# Sequence changes in a minibinder against an Actinomycetes ribosomal protein N-acetylase

The target was an acetyltransferase of the ribosomal protein N-acetylase type from Actinomycetes, and the binder was a 73-residue minibinder.

Target sequence: MNFHDVLPVRHDGVTLRPLADIDAEAYAEGTRDAAVRRYAHLPLPEYTPDTVRELARSDVRRGLDDGTLAVLSIVEDTHDTFLGSLVLFDIAEDQAEVGFWLAPHARGRGVAHRALAASAALARALGLSTLTARTDPTNTSSRRTLTAAGFAPDGPPRHSTTPSGTSMSTQYYRLPLR

Starting binder sequence: MESIWQALRRMLREAKEKGVSEEEAERMLEELIEEYKDAGVLVLLYLAYQLGDYSPYVYKKAREAIKRRRGER

Structure prediction before any mutation:
């Protein structure tokens, strides 16, 4: 699997490309938003611009090179404005899971749907047969976005524990790519 | 060719089915992480998010790796 052969990917005014140094300030600011902190389950407790730049040069690059993790920026085509982040993880030979968050200013504008469509195009170009996703069953906005992007529920909600030890219920979704 | 993600899920499924001790499960995780040592800290942290019941183990190891890499307390 070679992300470098396929990225960047565009869909309807939105581009997915690797998280880069130029995103550092916008990414860090986006992660301070209350909704992002509550719902995105970000892997680090705090992001500064320097942290983001370091990750872009290290773990993000390694994950792309190895095909084990893709941490991407969602950007506007015209001005390369940072709109949020999309991640492919839990990567297997024929499937991966997608997660994403939007910067506050990017919400309510169809960006999430376009980013998910771009991720499906990316996953197809990589030869994957399935994308998976998950969300809180009570997050009706996320469920509508996933459904609009062609994802369907994959069984009943599942119980899980967050890294902080909090128990949660999660609805899984699948998107066939073939 | 098994990804780190698939290897971890298989290992945790086997550990749960066999009822191994928490200490033995921790050793199994350490061995897996060493095998995939080039995966990086973000991969470990996203694994923690994925895994539910075993996420505290992976999260702890990822935090330790972050501290060692940065020289921070």
């Amino acid at each position: 699997m070679n992300f470098h052969d396929v990225l960047p990917v565009r869909h309807d005014g939105v581009t997915l490309r690797p998280l880069a140094d130029i995103d550092a300030e916008a990414y860090a600011e986006g992660t301070r938003d209350a909704a992002v902190r509550r719902y995105a389950h970000l892997p680090l407790p705090e992001y500064t611009p320097d942290t983001v730049r370091e990750l872009a040069r290290s773990d993000v690059r390694r994950g792309l090179d190895d095909g084990t993790l893709a941490v991407l920026s969602i950007v506007e085509d015209t001005h390369d404005t940072f709109l949020g982040s999309l991640v492919l993880f839990d990567i297997a030979e024929d499937q991966a899971e997608v997660g994403f968050w939007l910067a506050p200013h990017a919400r309510g504008r169809g960006v999430a749907h376009r980013a998910l469509a771009a991720s499906a195009a990316l996953a197809r170009a990589l030869g994957l047969s399935t994308l998976t996703a998950r969300t809180d069953p009570t997050n009706t906005s996320s469920r509508r976005t996933l459904t609009a992007a062609g994802f369907a529920p994959d069984g009943p909600p599942r119980h899980s524990t967050t890294p902080s030890g909090t128990s949660m219920s999660t609805q899984y979704y699948r998107l066939p790519l073939r | 060719m098994e990804s780190i993600w698939q290897a971890l899920r298989r290992m945790l499924r086997e550990a749960k089915e066999k009822g191994v001790s928490e200490e033995e499960a921790e050793r199994m995780l350490e061995e897996l992480i060493e095998e995939y040592k080039d995966a990086g800290v973000l991969v470990l942290l996203y694994l923690a998010y994925q895994l539910g019941d075993y996420s505290p183990y992976v999260y702890k190891k990822a935090r330790e790796a972050i501290k060692r890499r940065r020289g921070e307390r």

All structures and outcomes described here were computed, not measured: each statement about binding rests on a model's estimate of the interface.

## 1. Asp38Tyr/Gly52Tyr/Tyr59Trp

The first candidate combined Asp38Tyr, Gly52Tyr and Tyr59Trp, and predicted binding was reduced. In the starting design, binder Asp38, in a loop, lay near target Arg62, and Gly52, in helix 3, lay near target Thr161. Tyr59, in helix 4, packed against target Pro163. The variant could not be placed reliably, so its new contacts were unknown. Three bulky aromatic side chains may have been hard to fit together, but their effects could not be separated. The starting design remained the current lead.

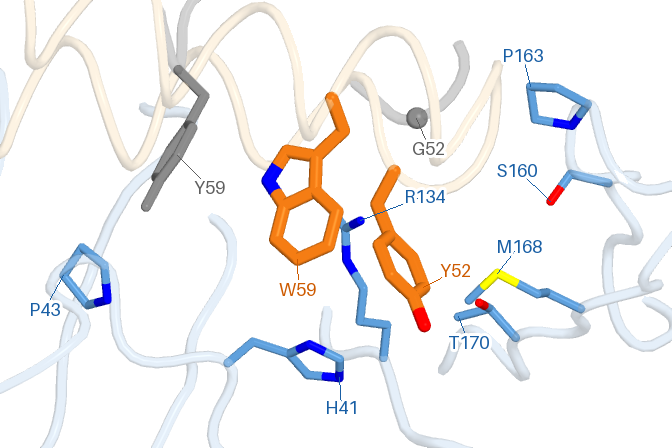
Close-up of Gly52Tyr and Tyr59Trp, with old side chains in gray, new ones in orange, and target residues, including His41, Arg134, Ser160 and Pro163, in blue. The close-ups each come from a single predicted structure, whose polar contacts are dashed; the text goes by what most predictions agree on, which may be fewer bonds.

## 2. Glu2Pro/Ser3Thr/Leu45Glu

With Glu2Pro, Ser3Thr and Leu45Glu introduced together, the modelled interface improved greatly, and this candidate became the current lead. Position 2, in the N-terminal loop, had no lasting contact with the target before or after. Residue 3 stayed at the edge of the interface, near target Ile91 and, as threonine, also Thr68. In helix 3, Glu45 still packed against target Pro43 and Leu44, as Leu45 had done. Elsewhere, binder Arg9 gained packing on target Gln95, while Leu42 lost its packing on Leu55. These small shifts did not account for so large a gain, and no single change could be credited.

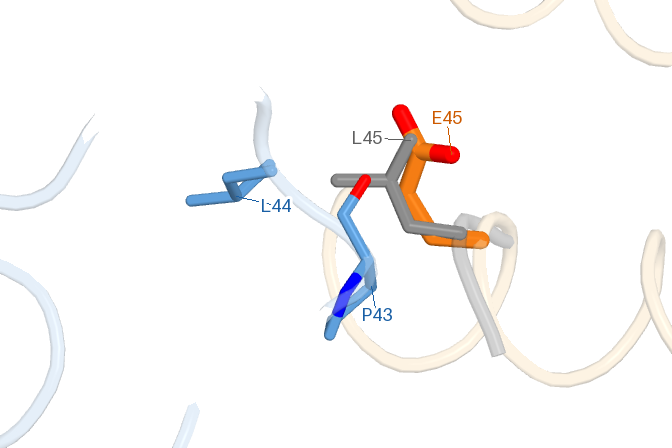
Close-up of Leu45Glu, with target residues Pro43 and Leu44.

## 3. Arg13Gln/Leu42Phe

The next candidate carried Arg13Gln and Leu42Phe, and its predicted affinity decreased sharply. Binder Arg13, in helix 1, had no steady partner on the target, and neither did Gln13. Leu42, in helix 3, packed on target Pro43, Asp59 and Leu69, and its backbone hydrogen-bonded to Asp59. Phe42 kept all of this and also reached target Leu44, Tyr47, Leu55 and Val71. The larger ring therefore touched more of the target in a candidate predicted to bind far less well. Arg9 lost its packing on Gln95 and Glu45 its packing on Leu44, but the contacts gave no clear explanation. The current lead was kept.

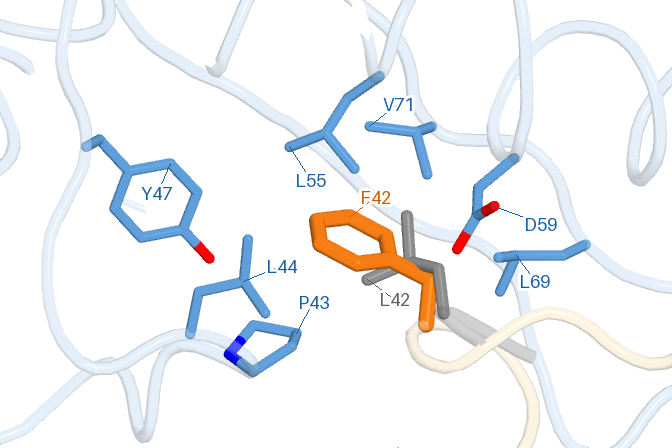
Close-up of Leu42Phe, with target residues Pro43, Leu44, Tyr47, Leu55, Asp59, Leu69 and Val71.

## 4. Ala39Arg/Glu45Gln/Pro56Arg

Ala39Arg, Glu45Gln and Pro56Arg were then combined, and predicted binding was strongly reduced. In the loop before helix 3, Arg39 packed on target Arg62, which Ala39 had only approached. Gln45 held on to target Pro43 but lost Leu44. In helix 4, Pro56 had sat near target Thr161, whereas Arg56 found no steady contact. Binder Leu42 and Val43 both lost their packing on target Leu69. Placing one arginine against another probably brought like charges together, although the share of each change remained unknown. The lead did not change.

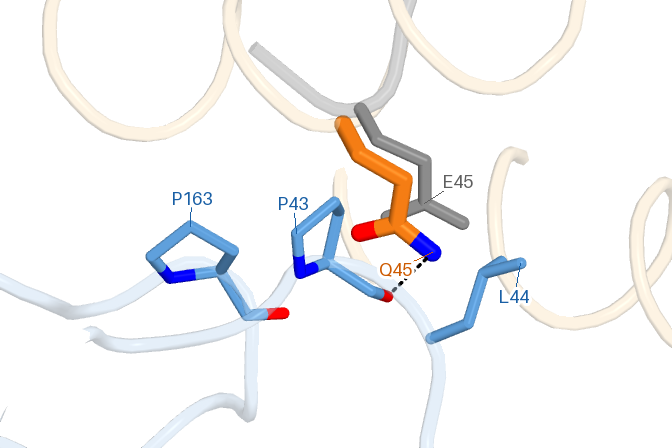
Close-up of Glu45Gln, with target residues Pro43, Leu44 and Pro163.

## 5. Arg9His/Tyr49Glu

For the candidate with Arg9His and Tyr49Glu, the modelled interface deteriorated markedly. Binder Arg9, in helix 1, had formed a salt bridge with target Asp90, hydrogen-bonded to that residue's backbone, and packed on Ala92 and Gln95. His9 kept a hydrogen bond to Asp90 and the packing on Ala92, but not the salt bridge. In helix 3, Tyr49 had lain near target His41 and Arg134; Glu49 packed on Pro163 instead. Binder Gln50 also lost its hydrogen bond to Asp90. Losing the charge pairing at Asp90 probably contributed, but the two changes were not tested apart. The current lead stood.

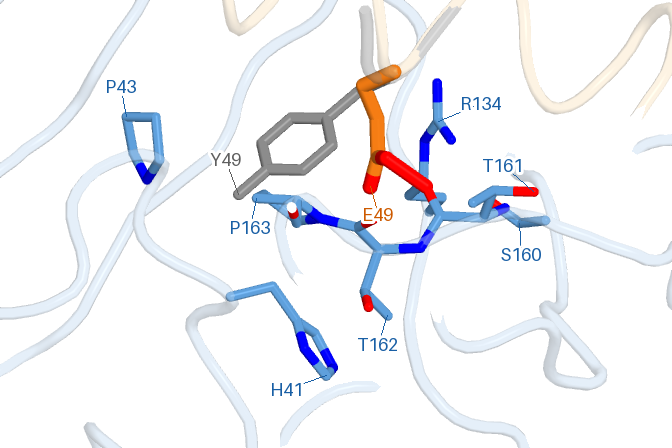
Close-up of Tyr49Glu, with target residues including His41, Arg134, Thr161 and Pro163.

## 6. Arg9Tyr/Arg13Asn/Tyr46Val

Arg9Tyr, Arg13Asn and Tyr46Val made up the next candidate, whose predicted binding was greatly reduced. Binder Arg9 again gave up its salt bridge with target Asp90, while Arg13 had no steady contact to lose. Tyr46, in the middle of helix 3, had packed across target Pro43, Leu69, Val87 and Phe89. No dependable model of the variant was obtained, so its replacement contacts could not be described. Valine is much smaller than tyrosine and probably could not cover the same nonpolar patch, but that effect was not separated from the others. The lead was retained.

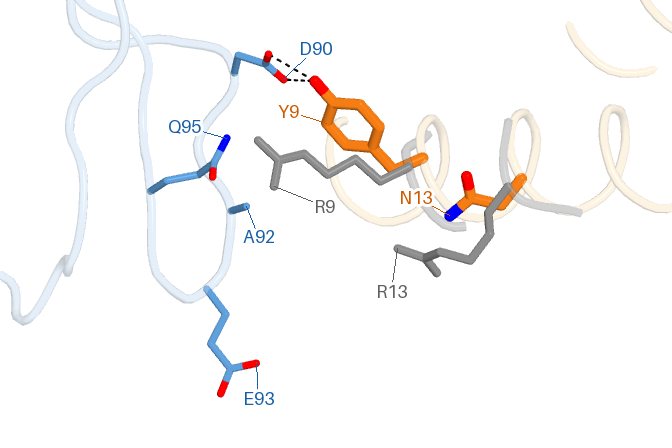
Close-up of Arg9Tyr and Arg13Asn, with target residues Asp90, Ala92, Glu93 and Gln95.

## 7. Gln6Lys/Asp38His/Tyr49Phe

Gln6Lys, Asp38His and Tyr49Phe together gave a candidate with lower predicted affinity, though the fall was not among the largest. In helix 1, Lys6 formed a salt bridge with target Glu93, which Gln6 had only neared. His38 stayed close to target Arg62, as Asp38 had. Phe49 packed more fully than Tyr49 on target His41, Phe89 and Arg134, and the backbone of Gly52 gained a hydrogen bond to Thr161. The added contacts did not explain the poorer result. Phenylalanine lacks tyrosine's hydroxyl, but whether that mattered could not be told. The current lead was unchanged.

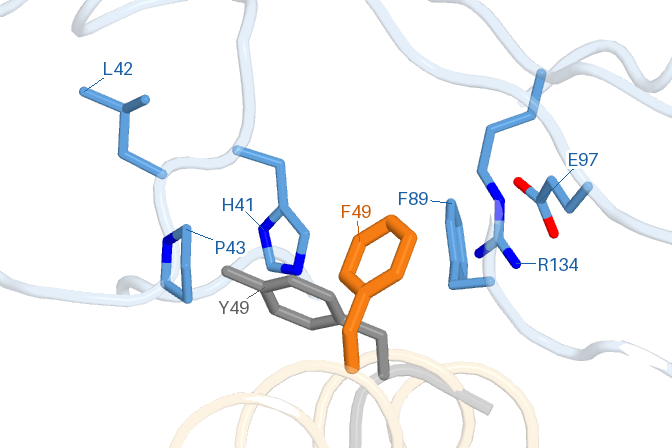
Close-up of Tyr49Phe, with target residues His41, Leu42, Pro43, Phe89, Glu97 and Arg134.

## 8. Ile4His/Asp53Gln

In the candidate bearing Ile4His and Asp53Gln, predicted binding was far weaker. Binder Ile4, at the start of helix 1, had made only slight contact with target Thr68. Asp53, at the end of helix 3, had hydrogen-bonded to target Tyr172. The variant had no reliable modelled placement, so it was unclear whether Gln53 kept that bond. Glutamine is longer than aspartate and uncharged, which may have disturbed the pairing, but Ile4His could equally have contributed. The lead was kept.

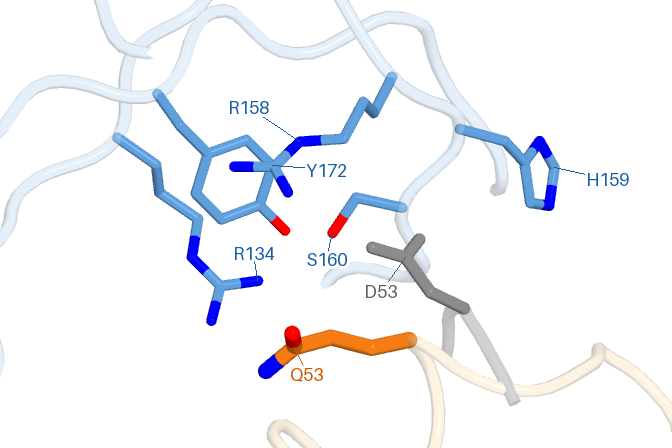
Close-up of Asp53Gln, with target residues Arg134, Arg158, His159, Ser160 and Tyr172.

## 9. Glu45Leu/Asp53Tyr

Glu45Leu and Asp53Tyr were introduced together, and the modelled interface deteriorated severely. Glu45Leu restored the starting residue, and Leu45 packed on the same target residues as Glu45, Pro43 and Leu44. Tyr53, by contrast, had no steady target contact, so the hydrogen bond from Asp53 to target Tyr172 was gone. Binder Arg9 also lost its packing on Ala92. The missing polar contact at Tyr172 was the clearest difference, although the reversal at position 45 may also have counted. The current lead stayed in place.

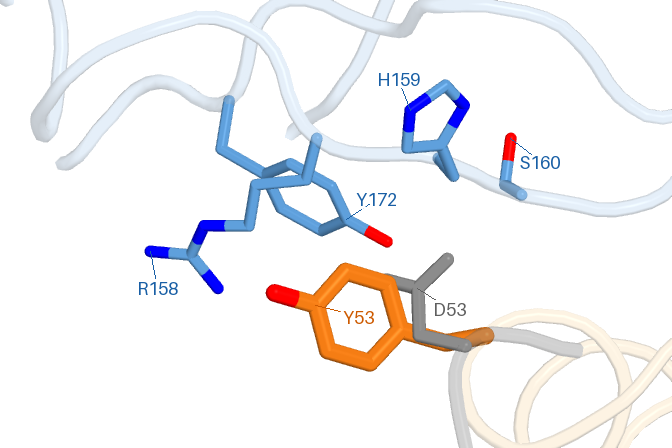
Close-up of Asp53Tyr, with target residues Arg158, His159, Ser160 and Tyr172.

## 10. Gly40Ala

Gly40Ala was tested alone, and predicted affinity decreased greatly. Binder Gly40, in the loop leading into helix 3, lay close to target Asp59 and Arg62 without firm contact. The variant's position could not be modelled with confidence. Because nothing else differed, the loss belonged to this change. Alanine adds only a methyl group, so the likeliest reading is that the site had little room for a side chain or needed glycine's backbone freedom. The lead was not replaced.

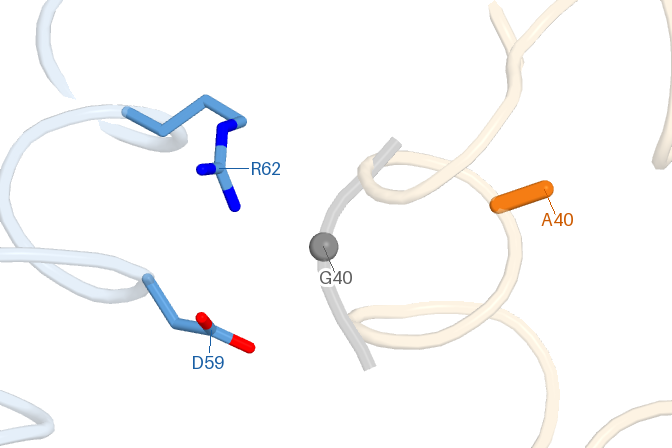
Close-up of Gly40Ala, laid onto the earlier design's pose, with target residues Asp59 and Arg62.

## 11. Leu42Val/Tyr49Gln/Gln50Asn

Three neighbours in helix 3 changed at once, as Leu42Val, Tyr49Gln and Gln50Asn, and predicted binding was strongly reduced. Binder Leu42 had packed on target Pro43, Asp59 and Leu69, and Tyr49 had lain near His41 and Arg134. Gln50 had hydrogen-bonded to target Asp90 and Arg134. The variant's pose was too uncertain to show which contacts survived. Each new side chain was smaller than the one it replaced, so reach was probably lost, but the individual effects stayed mixed. The current lead was retained.

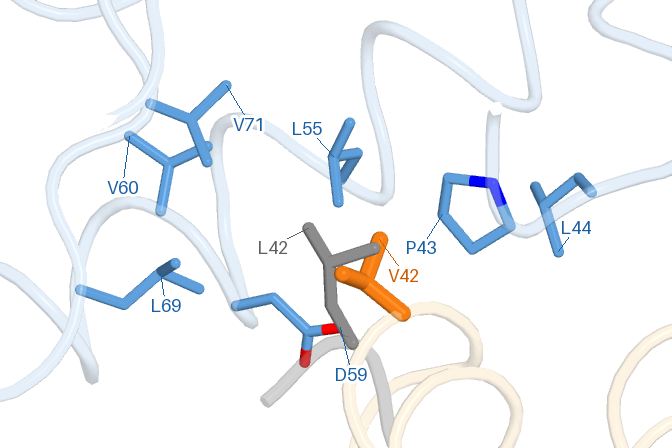
Close-up of Leu42Val, with target residues including Pro43, Leu44, Leu55, Asp59 and Leu69.

## 12. Asp38Arg/Glu45Thr/Pro56Arg

The candidate with Asp38Arg, Glu45Thr and Pro56Arg was predicted to bind far less well. Binder Asp38 had lain near target Arg62, Glu45 had packed on Pro43 and Leu44, and Pro56 had sat beside Thr161. Contacts in the variant could not be assigned with any assurance. Arg38 would have put a positive charge near target Arg62, a plausible source of repulsion, but the other two changes were not ruled out. The lead remained as it was.

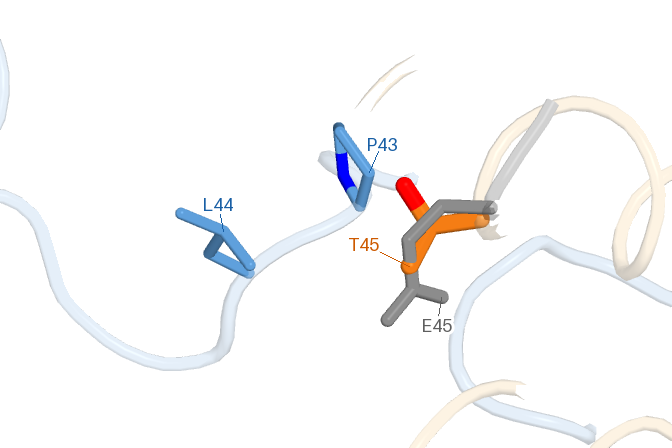
Close-up of Glu45Thr, with target residues Pro43 and Leu44.

## 13. Val43Asn

Val43Asn was made on its own, and the modelled interface improved, making this candidate the current lead. Binder Val43, in helix 3, had packed on target Leu69. Asn43 kept that packing and added a hydrogen bond to Thr68. Leu42 gained packing on target Leu44 and Leu55, and Arg9 on Glu93, while Arg9 lost its hydrogen bond to the backbone of Asp90 and Glu45 its packing on Leu44. The gain belonged to this one change, and a polar side chain beside the polar Thr68 offered a reasonable explanation.

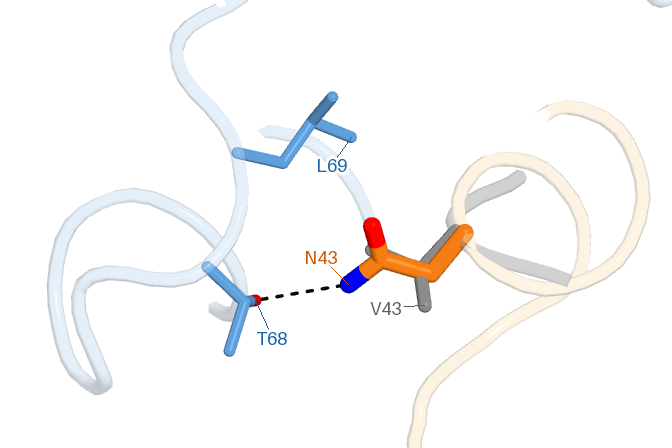
Close-up of Val43Asn, with target residues Thr68 and Leu69.

## 14. Tyr59Arg

Tyr59Arg, again a lone change, left predicted binding essentially unchanged. Binder Tyr59, in helix 4, had packed on target Thr161, Thr162 and Pro163, whereas Arg59 came only near His41. The backbone hydrogen bond between Gly52 and target Thr161 was lost, but binder Asp53 gained a salt bridge with Arg134. That new charge pair may have offset the lost packing. With no gain, the current lead was kept with Tyr59.

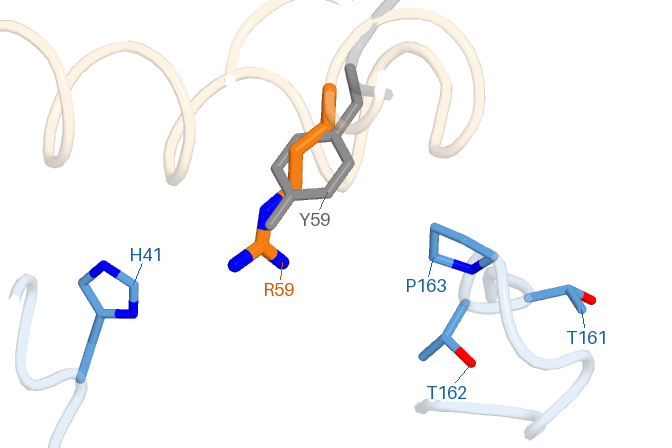
Close-up of Tyr59Arg, with target residues His41, Thr161, Thr162 and Pro163.

## 15. Arg13Lys/Leu42Glu/Asp53Arg

Arg13Lys, Leu42Glu and Asp53Arg came together in a candidate whose predicted affinity fell steeply. In the lead, binder Arg13 formed a salt bridge with target Glu93, Leu42 packed on Pro43, Leu44, Leu55, Asp59 and Leu69, and Asp53 hydrogen-bonded to Ser160 and Tyr172. No trustworthy placement of the variant emerged. Glu42 would have set a negative charge among nonpolar residues and close to target Asp59, a likely penalty, though not the only possible one. The lead was unaltered.

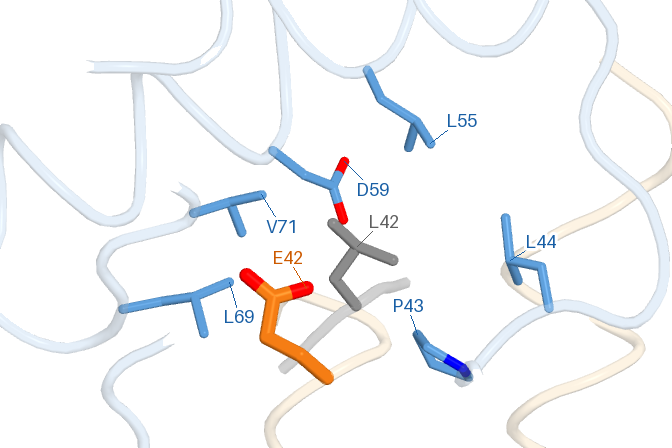
Close-up of Leu42Glu, laid onto the earlier design's pose, with target residues including Pro43, Leu44, Leu55, Asp59 and Leu69.

## 16. Leu8Phe/Lys60Glu

Leu8Phe and Lys60Glu were paired, and predicted binding was improved; the candidate became the current lead. Neither binder residue, Leu8 in helix 1 or Lys60 in helix 4, had a steady target contact before or after the change. Several contacts were in fact lost: Trp5 with target Ile91, Arg9 with Glu93, and Asp53 with Ser160. The interface therefore did not explain the gain. An effect within the binder itself was possible but not shown, and the two changes could not be told apart.

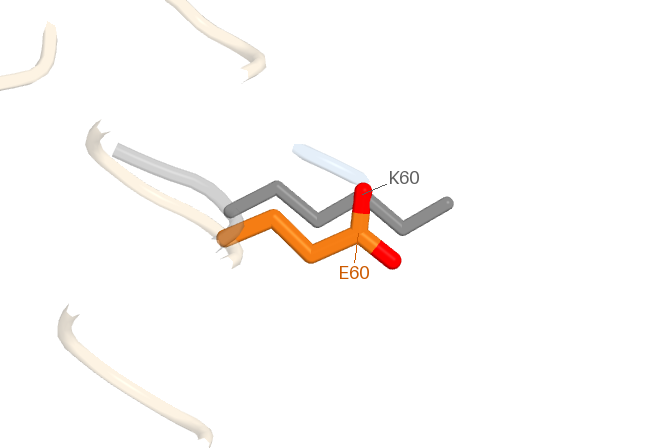
Close-up of Lys60Glu, with no target residue near enough to be drawn.

## 17. Glu45Val/Tyr46Lys/Tyr59Phe

With Glu45Val, Tyr46Lys and Tyr59Phe in place, the modelled interface deteriorated greatly. Binder Glu45 had packed on target Pro43, Tyr46 on Pro43, Leu69, Val87 and Phe89, and Tyr59 on Pro163. The variant's own contacts could not be established. Lys46 would have exchanged an aromatic ring for a charged chain over a largely nonpolar patch, a probable cost, but the changes were not separated. The current lead was kept.

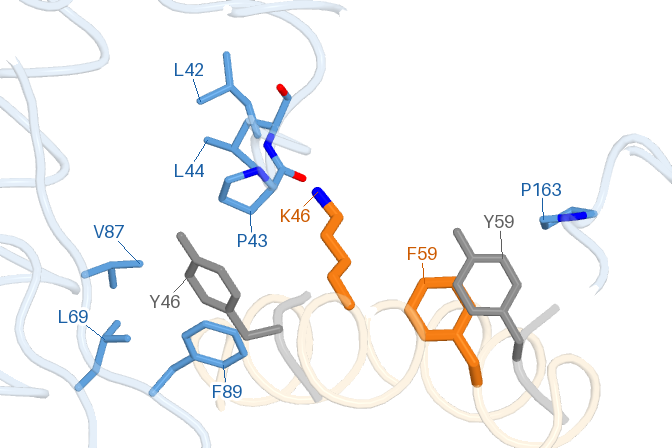
Close-up of Tyr46Lys and Tyr59Phe, laid onto the earlier design's pose, with target residues including Pro43, Leu69, Val87, Phe89 and Pro163.

## 18. Arg9Glu/Arg13Tyr/Pro56Gln

Arg9Glu, Arg13Tyr and Pro56Gln were combined, and predicted binding was greatly reduced. Binder Arg9 had formed a salt bridge with target Asp90 and Arg13 one with Glu93, while Pro56 had packed on Thr161. The variant could not be positioned convincingly. Glu9 would have faced the acidic Asp90 with a like charge, which probably weakened the interface, though the other changes may have added to the loss. The lead was again retained.

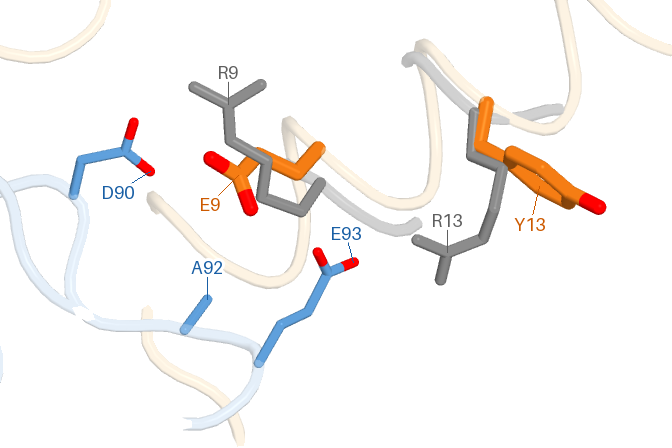
Close-up of Arg9Glu and Arg13Tyr, laid onto the earlier design's pose, with target residues Asp90, Ala92 and Glu93.

## The resulting design

The best design overall was the candidate from section 16, predicted to bind far better than the starting design. It carried Glu2Pro, Ser3Thr, Leu8Phe, Val43Asn, Leu45Glu and Lys60Glu.

Final binder sequence: MPTIWQAFRRMLREAKEKGVSEEEAERMLEELIEEYKDAGVLNLEYLAYQLGDYSPYVYEKAREAIKRRRGER

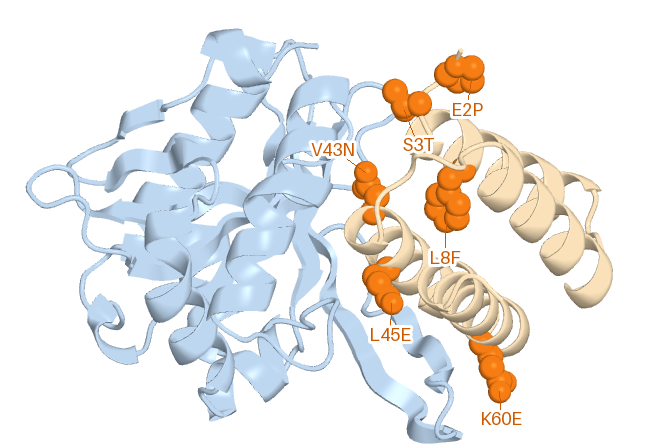
The whole final complex, with the target in pale blue, the binder in pale orange, and the side chains that differ from the start as orange spheres.

## What this target wants from a binder

The predictions favored a helix 3 that set nonpolar and aromatic side chains against target Pro43, Leu44, Leu55, Leu69, Val87 and Phe89. Leucine at position 42 and tyrosine at 46 filled this role. Every candidate that altered either one fared far worse, though always alongside other changes, and Leu42Phe showed that more contact did not ensure better predicted binding. Tyrosine was also favored at position 49, near target His41 and Arg134.

Polar groups were favored around this patch: asparagine at 43 beside target Thr68, glutamine at 50 near Asp90, Glu97 and Arg134, and aspartate at 53 near Tyr172. Only the asparagine was supported by a change made alone. In helix 1, arginines at 9 and 13 suited the acidic Asp90 and Glu93. All replacements there accompanied large predicted losses, but never in isolation.

The clearest thing to avoid was a side chain at position 40, where alanine alone was costly. Extra positive charge near target Arg62 and replacements for Pro56 also looked unfavorable, with less certainty. Glutamate at 45 belonged to the best designs, yet the contacts did not show why. Position 59 seemed more forgiving, since arginine alone matched tyrosine there. The gain that came with Leu8Phe/Lys60Glu was a reminder that residues away from the interface can also matter to a prediction.